# Side-Chain Swaps at the Interface Between an Antibody Fv and Homoserine Dehydrogenase

## The target surface and the starting antibody

The target is homoserine dehydrogenase from a Gammaproteobacteria bacterium, shown as a sequence that may be only one domain of the enzyme. The antibody Fv covers a face built largely of strands. Tyr17, Leu18, Val61 and Ile92 supply greasy and aromatic surface, while Arg19, Lys49, His59 and Arg93 add basic character. At one edge, the strand ending at Arg93 runs into a loop, where Leu94, Glu95 and His96 meet the antibody.

Target: MSDIPIMSIEDVETACYLRMNALDQPGVLAEVSEVFAQHNISLEAVLQKEPAEGADKVHLVLLTKKVTESNINAAIAEVESFDEIEGSVARIRLEHLD

In the starting design, heavy-chain Phe101 in CDR-H3 lies across the strands, and CDR-H2 covers the Leu94 loop. The light chain reaches the basic residues, with Asp93 paired to target Arg93.

Starting antibody: VH: QVQLQESGPGLVAPSQSLSITCTVSGFSLTSDIVNWVRQPPGKGLEWLGMILILGSASYNSALKSRLSISKDNSKSQVFLKMNSLHTDDTARYYCARLHSFIMDYWGQGTTVTVSS VL: DIVLTQSPASLSASVGETVTITCRASGNIGDTLAWYQQKQGKSPQLLVYYADELEDGVPSRFSGSGSGTQYSLKINSLQPDDFGSYYCQHHKDNVVTFGGGTKLEIK

Residues are numbered sequentially along each chain, not by an antibody scheme. Every structure and outcome below comes from a structure prediction model; no experiment has tested any of them. Each candidate is compared with the reference, meaning the best design so far.

## Heavy-chain p.Ile53Leu + light-chain p.Thr32Asn

Heavy-chain Ile53, in CDR-H2, rests on target Leu94. Light-chain Thr32, in CDR-L1, only grazes Arg19 and Ala90. This candidate swaps both.

The pair is favored by the calculation and becomes the new reference. Leu53 now touches Leu63 as well as Leu94, and Asn32 hydrogen-bonds to Arg19. A polar amide plausibly suits Arg19 better than threonine's small side chain, but the two swaps arrive together, so neither can claim the gain.

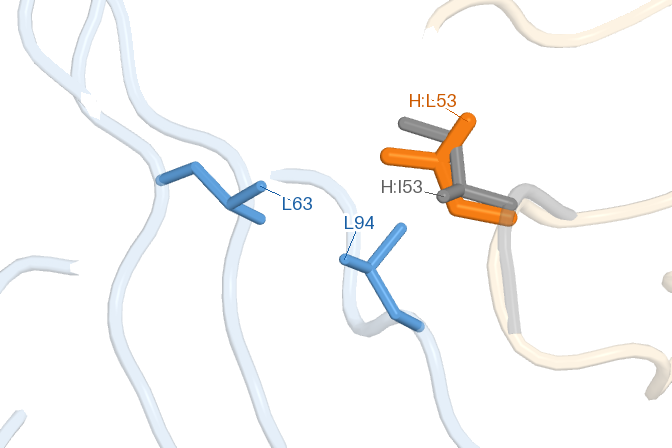
Heavy-chain p.Ile53Leu, with target residues Leu63 and Leu94; the old side chain is gray, the new one orange and the target blue. The close-ups each come from a single predicted structure, whose polar contacts are dashed; the discussion ignores those that don't recur across predictions.

## Heavy-chain p.Leu53Ile + p.Leu54Asp

Here residue 53 returns to isoleucine, while its CDR-H2 neighbor Leu54, which sits against target Leu94, becomes aspartate.

The candidate is predicted to bind far worse, and the reference stands. Ile53 keeps Leu94 but loses Leu63. Asp54 lies close to Glu95, and repulsion between the two acids is a likely part of the penalty, though the reversal at 53 may contribute.

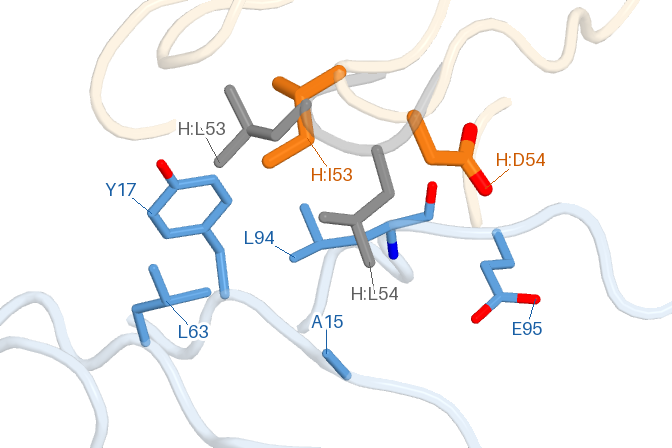
Heavy-chain p.Leu53Ile + p.Leu54Asp, with target residues Ala15, Tyr17, Leu63, Leu94 and Glu95.

## Heavy-chain p.Leu54Ile

Position 54 is now tested alone, with isoleucine replacing the leucine that covers target Leu94. The two side chains are equally greasy and differ only in where they branch.

The calculation strongly disfavors the swap, so Leu54 stays. Ile54 still meets Leu94 and even adds Glu95, so the listed contacts do not explain the size of the loss. Branching nearer the backbone may fit this loop poorly, but that is only an inference.

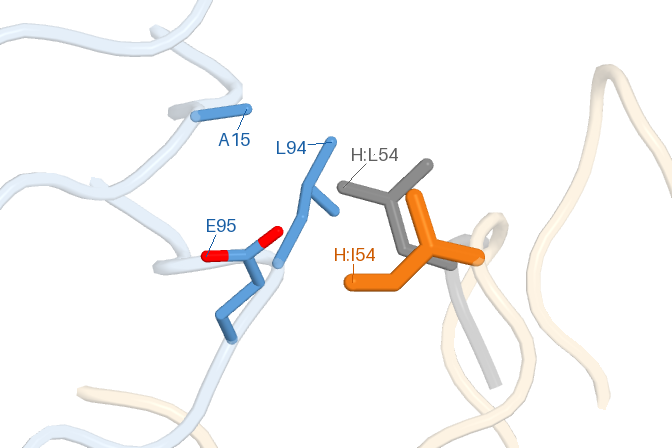
Heavy-chain p.Leu54Ile, with target residues Ala15, Leu94 and Glu95.

## Heavy-chain p.Leu52Ile

Heavy-chain Leu52, also in CDR-H2, lies on target Leu94. This candidate makes it isoleucine.

It is predicted to destabilize the complex, and the reference is unchanged. Ile52 itself touches more of the target, reaching Leu94, Glu95 and His96. Elsewhere, heavy-chain Ile33 lets go of Tyr17 and Ile92, and Ser56 loses its hydrogen bond to the backbone of Leu94. The change of shape at 52 may disturb these neighbors.

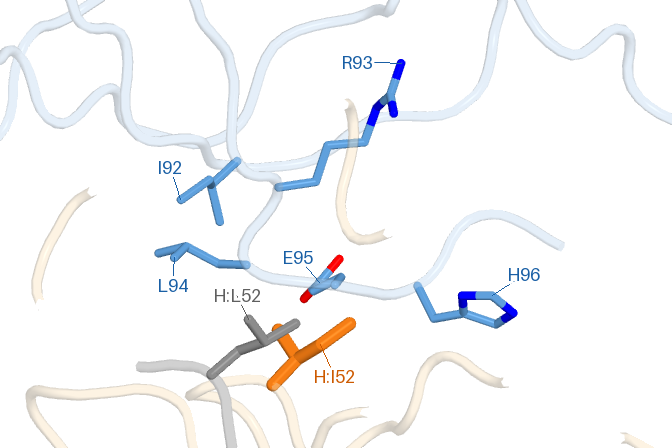
Heavy-chain p.Leu52Ile, with target residues Ile92, Arg93, Leu94, Glu95 and His96.

## Heavy-chain p.Leu52Tyr

The same leucine, still resting on target Leu94, is replaced by a much larger aromatic residue.

A large predicted loss follows, and Leu52 is retained. Tyr52 spreads over Arg93, Leu94, Glu95 and His96, yet heavy-chain Leu54 comes away from Leu94, and Ile33 trades Tyr17 and Ile92 for Leu94. The added bulk probably crowds the other loop residues, costing more than its own contacts return.

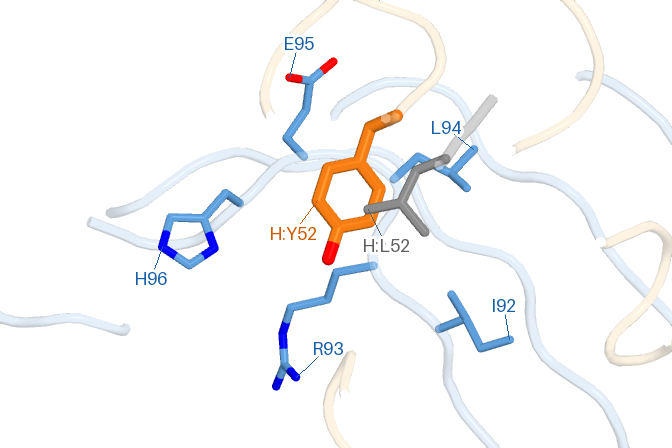
Heavy-chain p.Leu52Tyr, with target residues Ile92, Arg93, Leu94, Glu95 and His96.

## Light-chain p.Asn32Asp

Light-chain Asn32, in CDR-L1, hydrogen-bonds to target Arg19. Aspartate is nearly the same size but carries a negative charge.

Despite the apparent match, the candidate is predicted to bind far worse, and Asn32 remains. Asp32 does form a salt bridge with Arg19. At the far side of the interface, heavy-chain Ser56 loses its bond to the Leu94 backbone and Lys64 its salt bridge with Asp98. These changes don't clearly account for so large a drop.

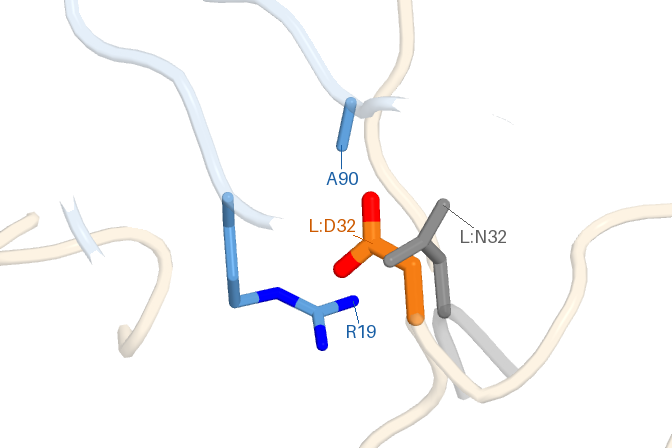
Light-chain p.Asn32Asp, with target residues Arg19 and Ala90.

## Heavy-chain p.Ser56Tyr + light-chain p.Tyr50Asp

The side chain of heavy-chain Ser56, in CDR-H2, hydrogen-bonds to the backbone of target Leu94 and His96. Light-chain Tyr50, in CDR-L2, lies against Arg19 and His59. The candidate puts tyrosine at the first position and aspartate at the second.

Together the swaps are disfavored by the calculation, and neither is kept. Tyr56 rests on Glu95 and His96 without the serine's hydrogen bonds. Asp50 gains a salt bridge with Arg19, but light-chain Asp31 loses its own. One acid may simply replace another at the same arginine, for little net benefit; the share of each swap is unknown.

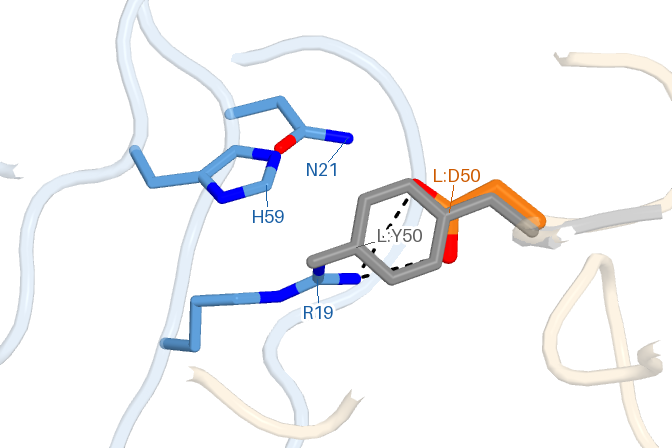
Light-chain p.Tyr50Asp, with target residues Arg19, Asn21 and His59 and the old binder laid onto the new pose.

## Light-chain p.Asp31Lys + p.Tyr49Phe

Light-chain Asp31, in CDR-L1, pairs with target Arg19 and hydrogen-bonds to Asn21. Tyr49, a framework residue, sits on Lys49. Here Asp31 becomes lysine, reversing its charge, and Tyr49 loses its hydroxyl as phenylalanine.

The model expects much weaker binding, and the reference holds. Lys31 turns to Glu86 and forms a salt bridge there, while Phe49 leaves Lys49 and makes only slight contact with His59. Placing a positive charge near Arg19 is a plausible cause, although the swap at 49 is not tested separately.

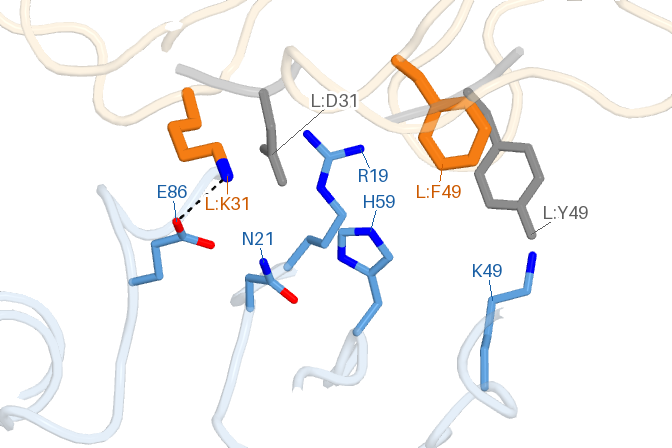
Light-chain p.Asp31Lys + p.Tyr49Phe, with target residues Arg19, Asn21, Lys49, His59 and Glu86.

## Heavy-chain p.Ala57Pro

Heavy-chain Ala57, near the end of CDR-H2, makes only marginal contact with target His96. Proline takes its place.

The swap is predicted to bind worse and is not carried forward. Pro57 touches His96 as lightly as alanine did, but heavy-chain Ser56 gives up its hydrogen bond to the Leu94 backbone, and Ile33 leaves Ile92. Proline's rigid ring may hold the loop in a less suitable shape.

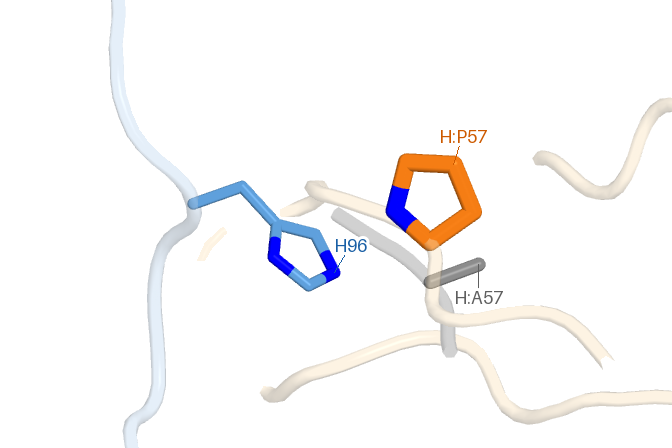
Heavy-chain p.Ala57Pro, with target residue His96.

## Heavy-chain p.Ser56Ala + p.Phe101Tyr

This candidate removes the hydroxyl of heavy-chain Ser56, which bonds to the backbone of target Leu94 and His96. It also adds one to Phe101, the CDR-H3 residue lying across Tyr17, Leu18, Arg19, Ala90, Arg91 and Ile92.

The calculation disfavors the pair by a wide margin, and both original residues stay. The model cannot place this antibody with confidence, so there are no new contacts to interpret. A hydroxyl over a largely greasy patch could be costly, but the loss cannot be divided between the swaps.

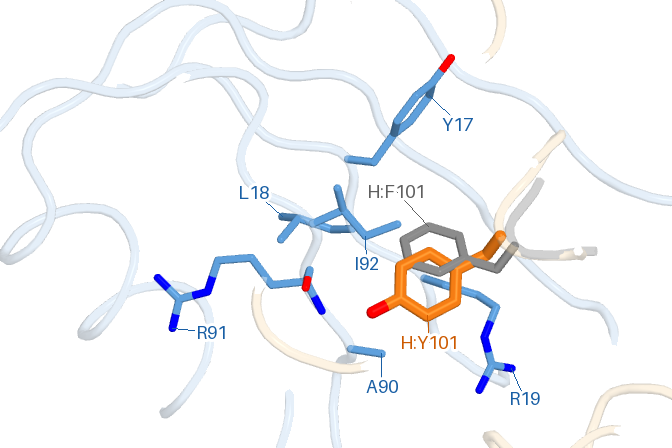
Heavy-chain p.Phe101Tyr, with target residues Tyr17, Leu18, Arg19, Ala90, Arg91 and Ile92.

## Heavy-chain p.Leu52Phe

Position 52 is revisited with phenylalanine, an aromatic ring without tyrosine's hydroxyl, in place of the leucine on target Leu94.

Predicted binding again falls sharply, leaving Leu52 in the reference. No reliable placement emerges, so contacts cannot explain the result. As with tyrosine, excess bulk is a reasonable suspect.

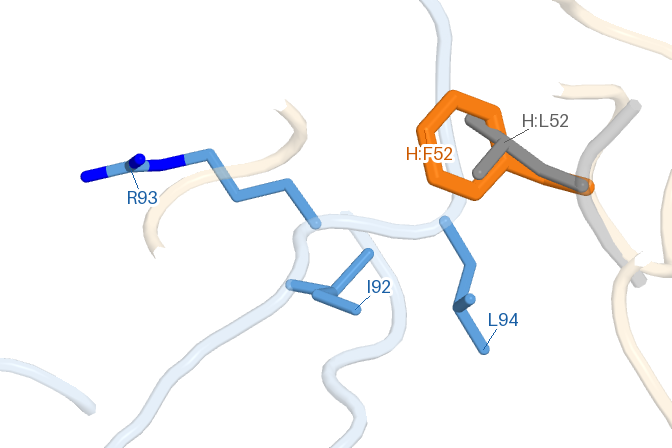
Heavy-chain p.Leu52Phe, with target residues Ile92, Arg93 and Leu94 and the variant laid onto the earlier design's pose.

## Heavy-chain p.Phe101Trp

Phe101 now changes alone, to the larger aromatic tryptophan. The phenylalanine covers target residues Tyr17, Leu18, Arg19, Ala90, Arg91 and Ile92.

The candidate is predicted to destabilize the complex, so Phe101 is kept. Trp101 retains every one of those contacts and adds Val61. More contact does not mean a better prediction here; the wider ring system may fit less comfortably.

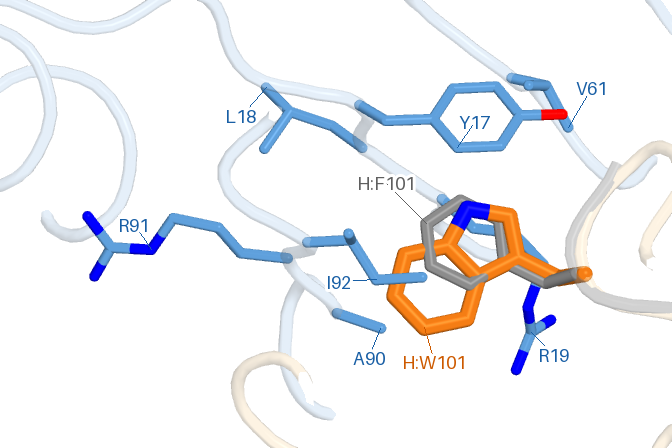
Heavy-chain p.Phe101Trp, with target residues Tyr17, Leu18, Arg19, Val61, Ala90, Arg91 and Ile92.

## Heavy-chain p.Leu53Gln + p.Phe101Glu

Two greasy heavy-chain residues turn polar: Leu53, which touches target Leu63 and Leu94, and Phe101, at the center of the strand face.

The double swap is predicted to bind worse, and the reference persists. Gln53 keeps only Leu94. Glu101 gains a salt bridge with Arg19 and a hydrogen bond to Tyr17 but abandons Leu18, Ala90 and Arg91, and the whole antibody shifts. Lost greasy contact probably outweighs the new polar bonds, with the two contributions inseparable.

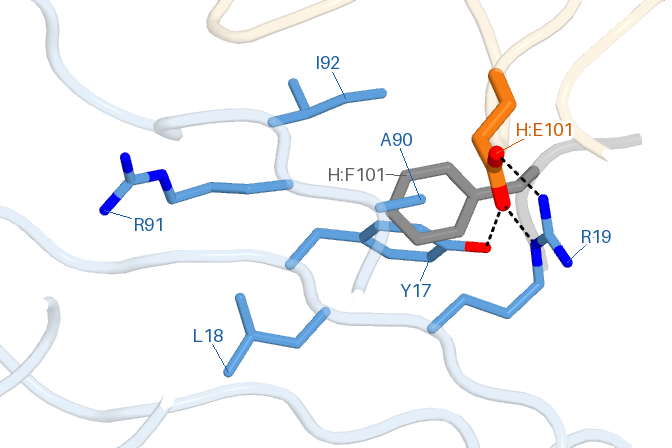
Heavy-chain p.Phe101Glu, with target residues Tyr17, Leu18, Arg19, Ala90, Arg91 and Ile92.

## Light-chain p.Gly30Asn

Light-chain Gly30, in CDR-L1, has no side chain and no steady contact with the target. Asparagine introduces a polar one.

The calculation favors this swap, which joins the reference. Asn30 hydrogen-bonds to Asn21 and, through its side chain, to the backbone of Glu86 and Ser88. It also rests on Gly87, and its own backbone bonds to Arg19. The antibody shifts, bringing heavy-chain Leu52 onto His96 and Leu97. The likely benefit is a polar side chain where the target offers polar partners.

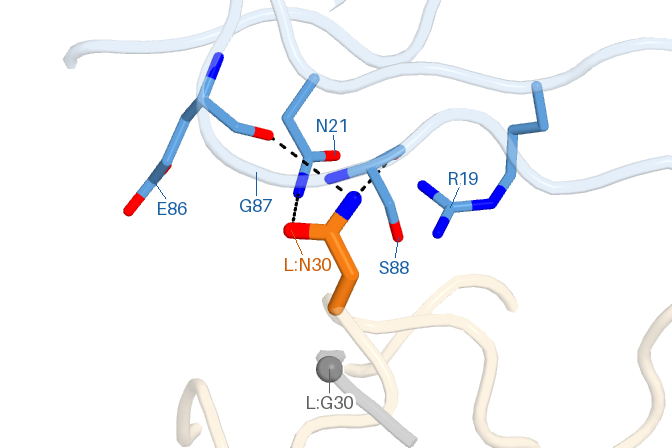
Light-chain p.Gly30Asn, with target residues Arg19, Asn21, Glu86, Gly87 and Ser88.

## Heavy-chain p.Ser100Tyr

Heavy-chain Ser100, in CDR-H3 beside Phe101, touches only target Tyr17. The candidate replaces it with tyrosine.

It is predicted to bind better and becomes the reference. Tyr100 lies against Tyr17, Leu47, Val61 and Leu63, and its backbone hydrogen-bonds to Tyr17. A backbone bond between light-chain Asp93 and Arg91 is lost. The large aromatic side chain probably gains by covering greasy surface that serine cannot reach.

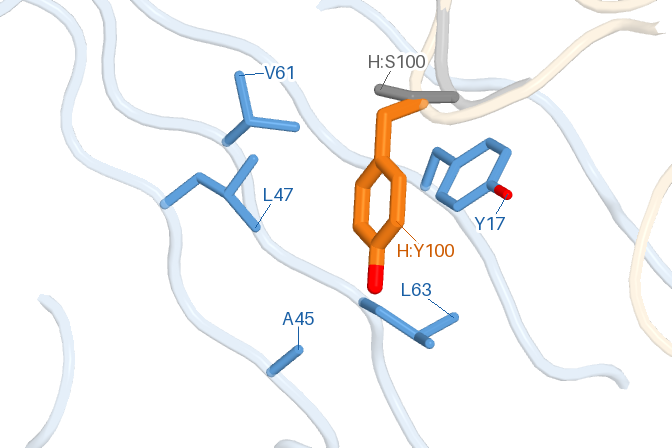
Heavy-chain p.Ser100Tyr, with target residues Tyr17, Ala45, Leu47, Val61 and Leu63.

## The final design

The best design overall carries heavy-chain p.Ile53Leu + p.Ser100Tyr and light-chain p.Gly30Asn + p.Thr32Asn. It is predicted to bind far better than the starting antibody, with a confidently modelled interface.

Final antibody: VH: QVQLQESGPGLVAPSQSLSITCTVSGFSLTSDIVNWVRQPPGKGLEWLGMILLLGSASYNSALKSRLSISKDNSKSQVFLKMNSLHTDDTARYYCARLHYFIMDYWGQGTTVTVSS VL: DIVLTQSPASLSASVGETVTITCRASGNINDNLAWYQQKQGKSPQLLVYYADELEDGVPSRFSGSGSGTQYSLKINSLQPDDFGSYYCQHHKDNVVTFGGGTKLEIK

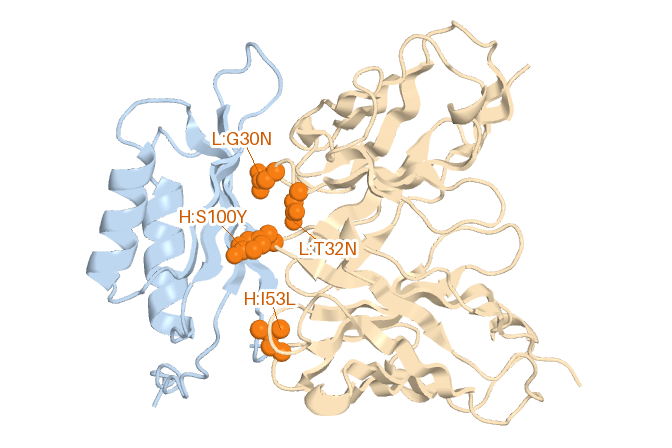
The whole final complex, with the target pale blue, the binder pale orange and the side chains that differ from the start as orange spheres.

## What this target wants from a binder

The predictions favor a greasy, aromatic center. Heavy-chain Phe101 covers the strands around Tyr17 and Ile92, and none of its replacements helps: tryptophan fails alone, tyrosine and glutamate in pairs. Beside it, a large aromatic at 100 is favored over serine, reaching Leu47, Val61 and Leu63.

Over the Leu94 loop, leucine is the best residue tried at heavy-chain 52 and 54. Isoleucine is disfavored at both, as are aromatics at 52; an acid at 54, near Glu95, appears in a losing pair. Leucine at 53 comes with a gain, but never alone. Ser56 and Ala57 are best left small, with the evidence at 56 coming only from pairs.

In the light chain, asparagine at 30 has clear support. Asparagine at 32 entered with another swap, yet aspartate there is strongly disfavored. Keeping Asp31 and Tyr50 near Arg19 looks prudent, though both were changed only in pairs.

Above all, the predictions caution against counting contacts: several swaps gain a salt bridge or wider coverage and still fare worse.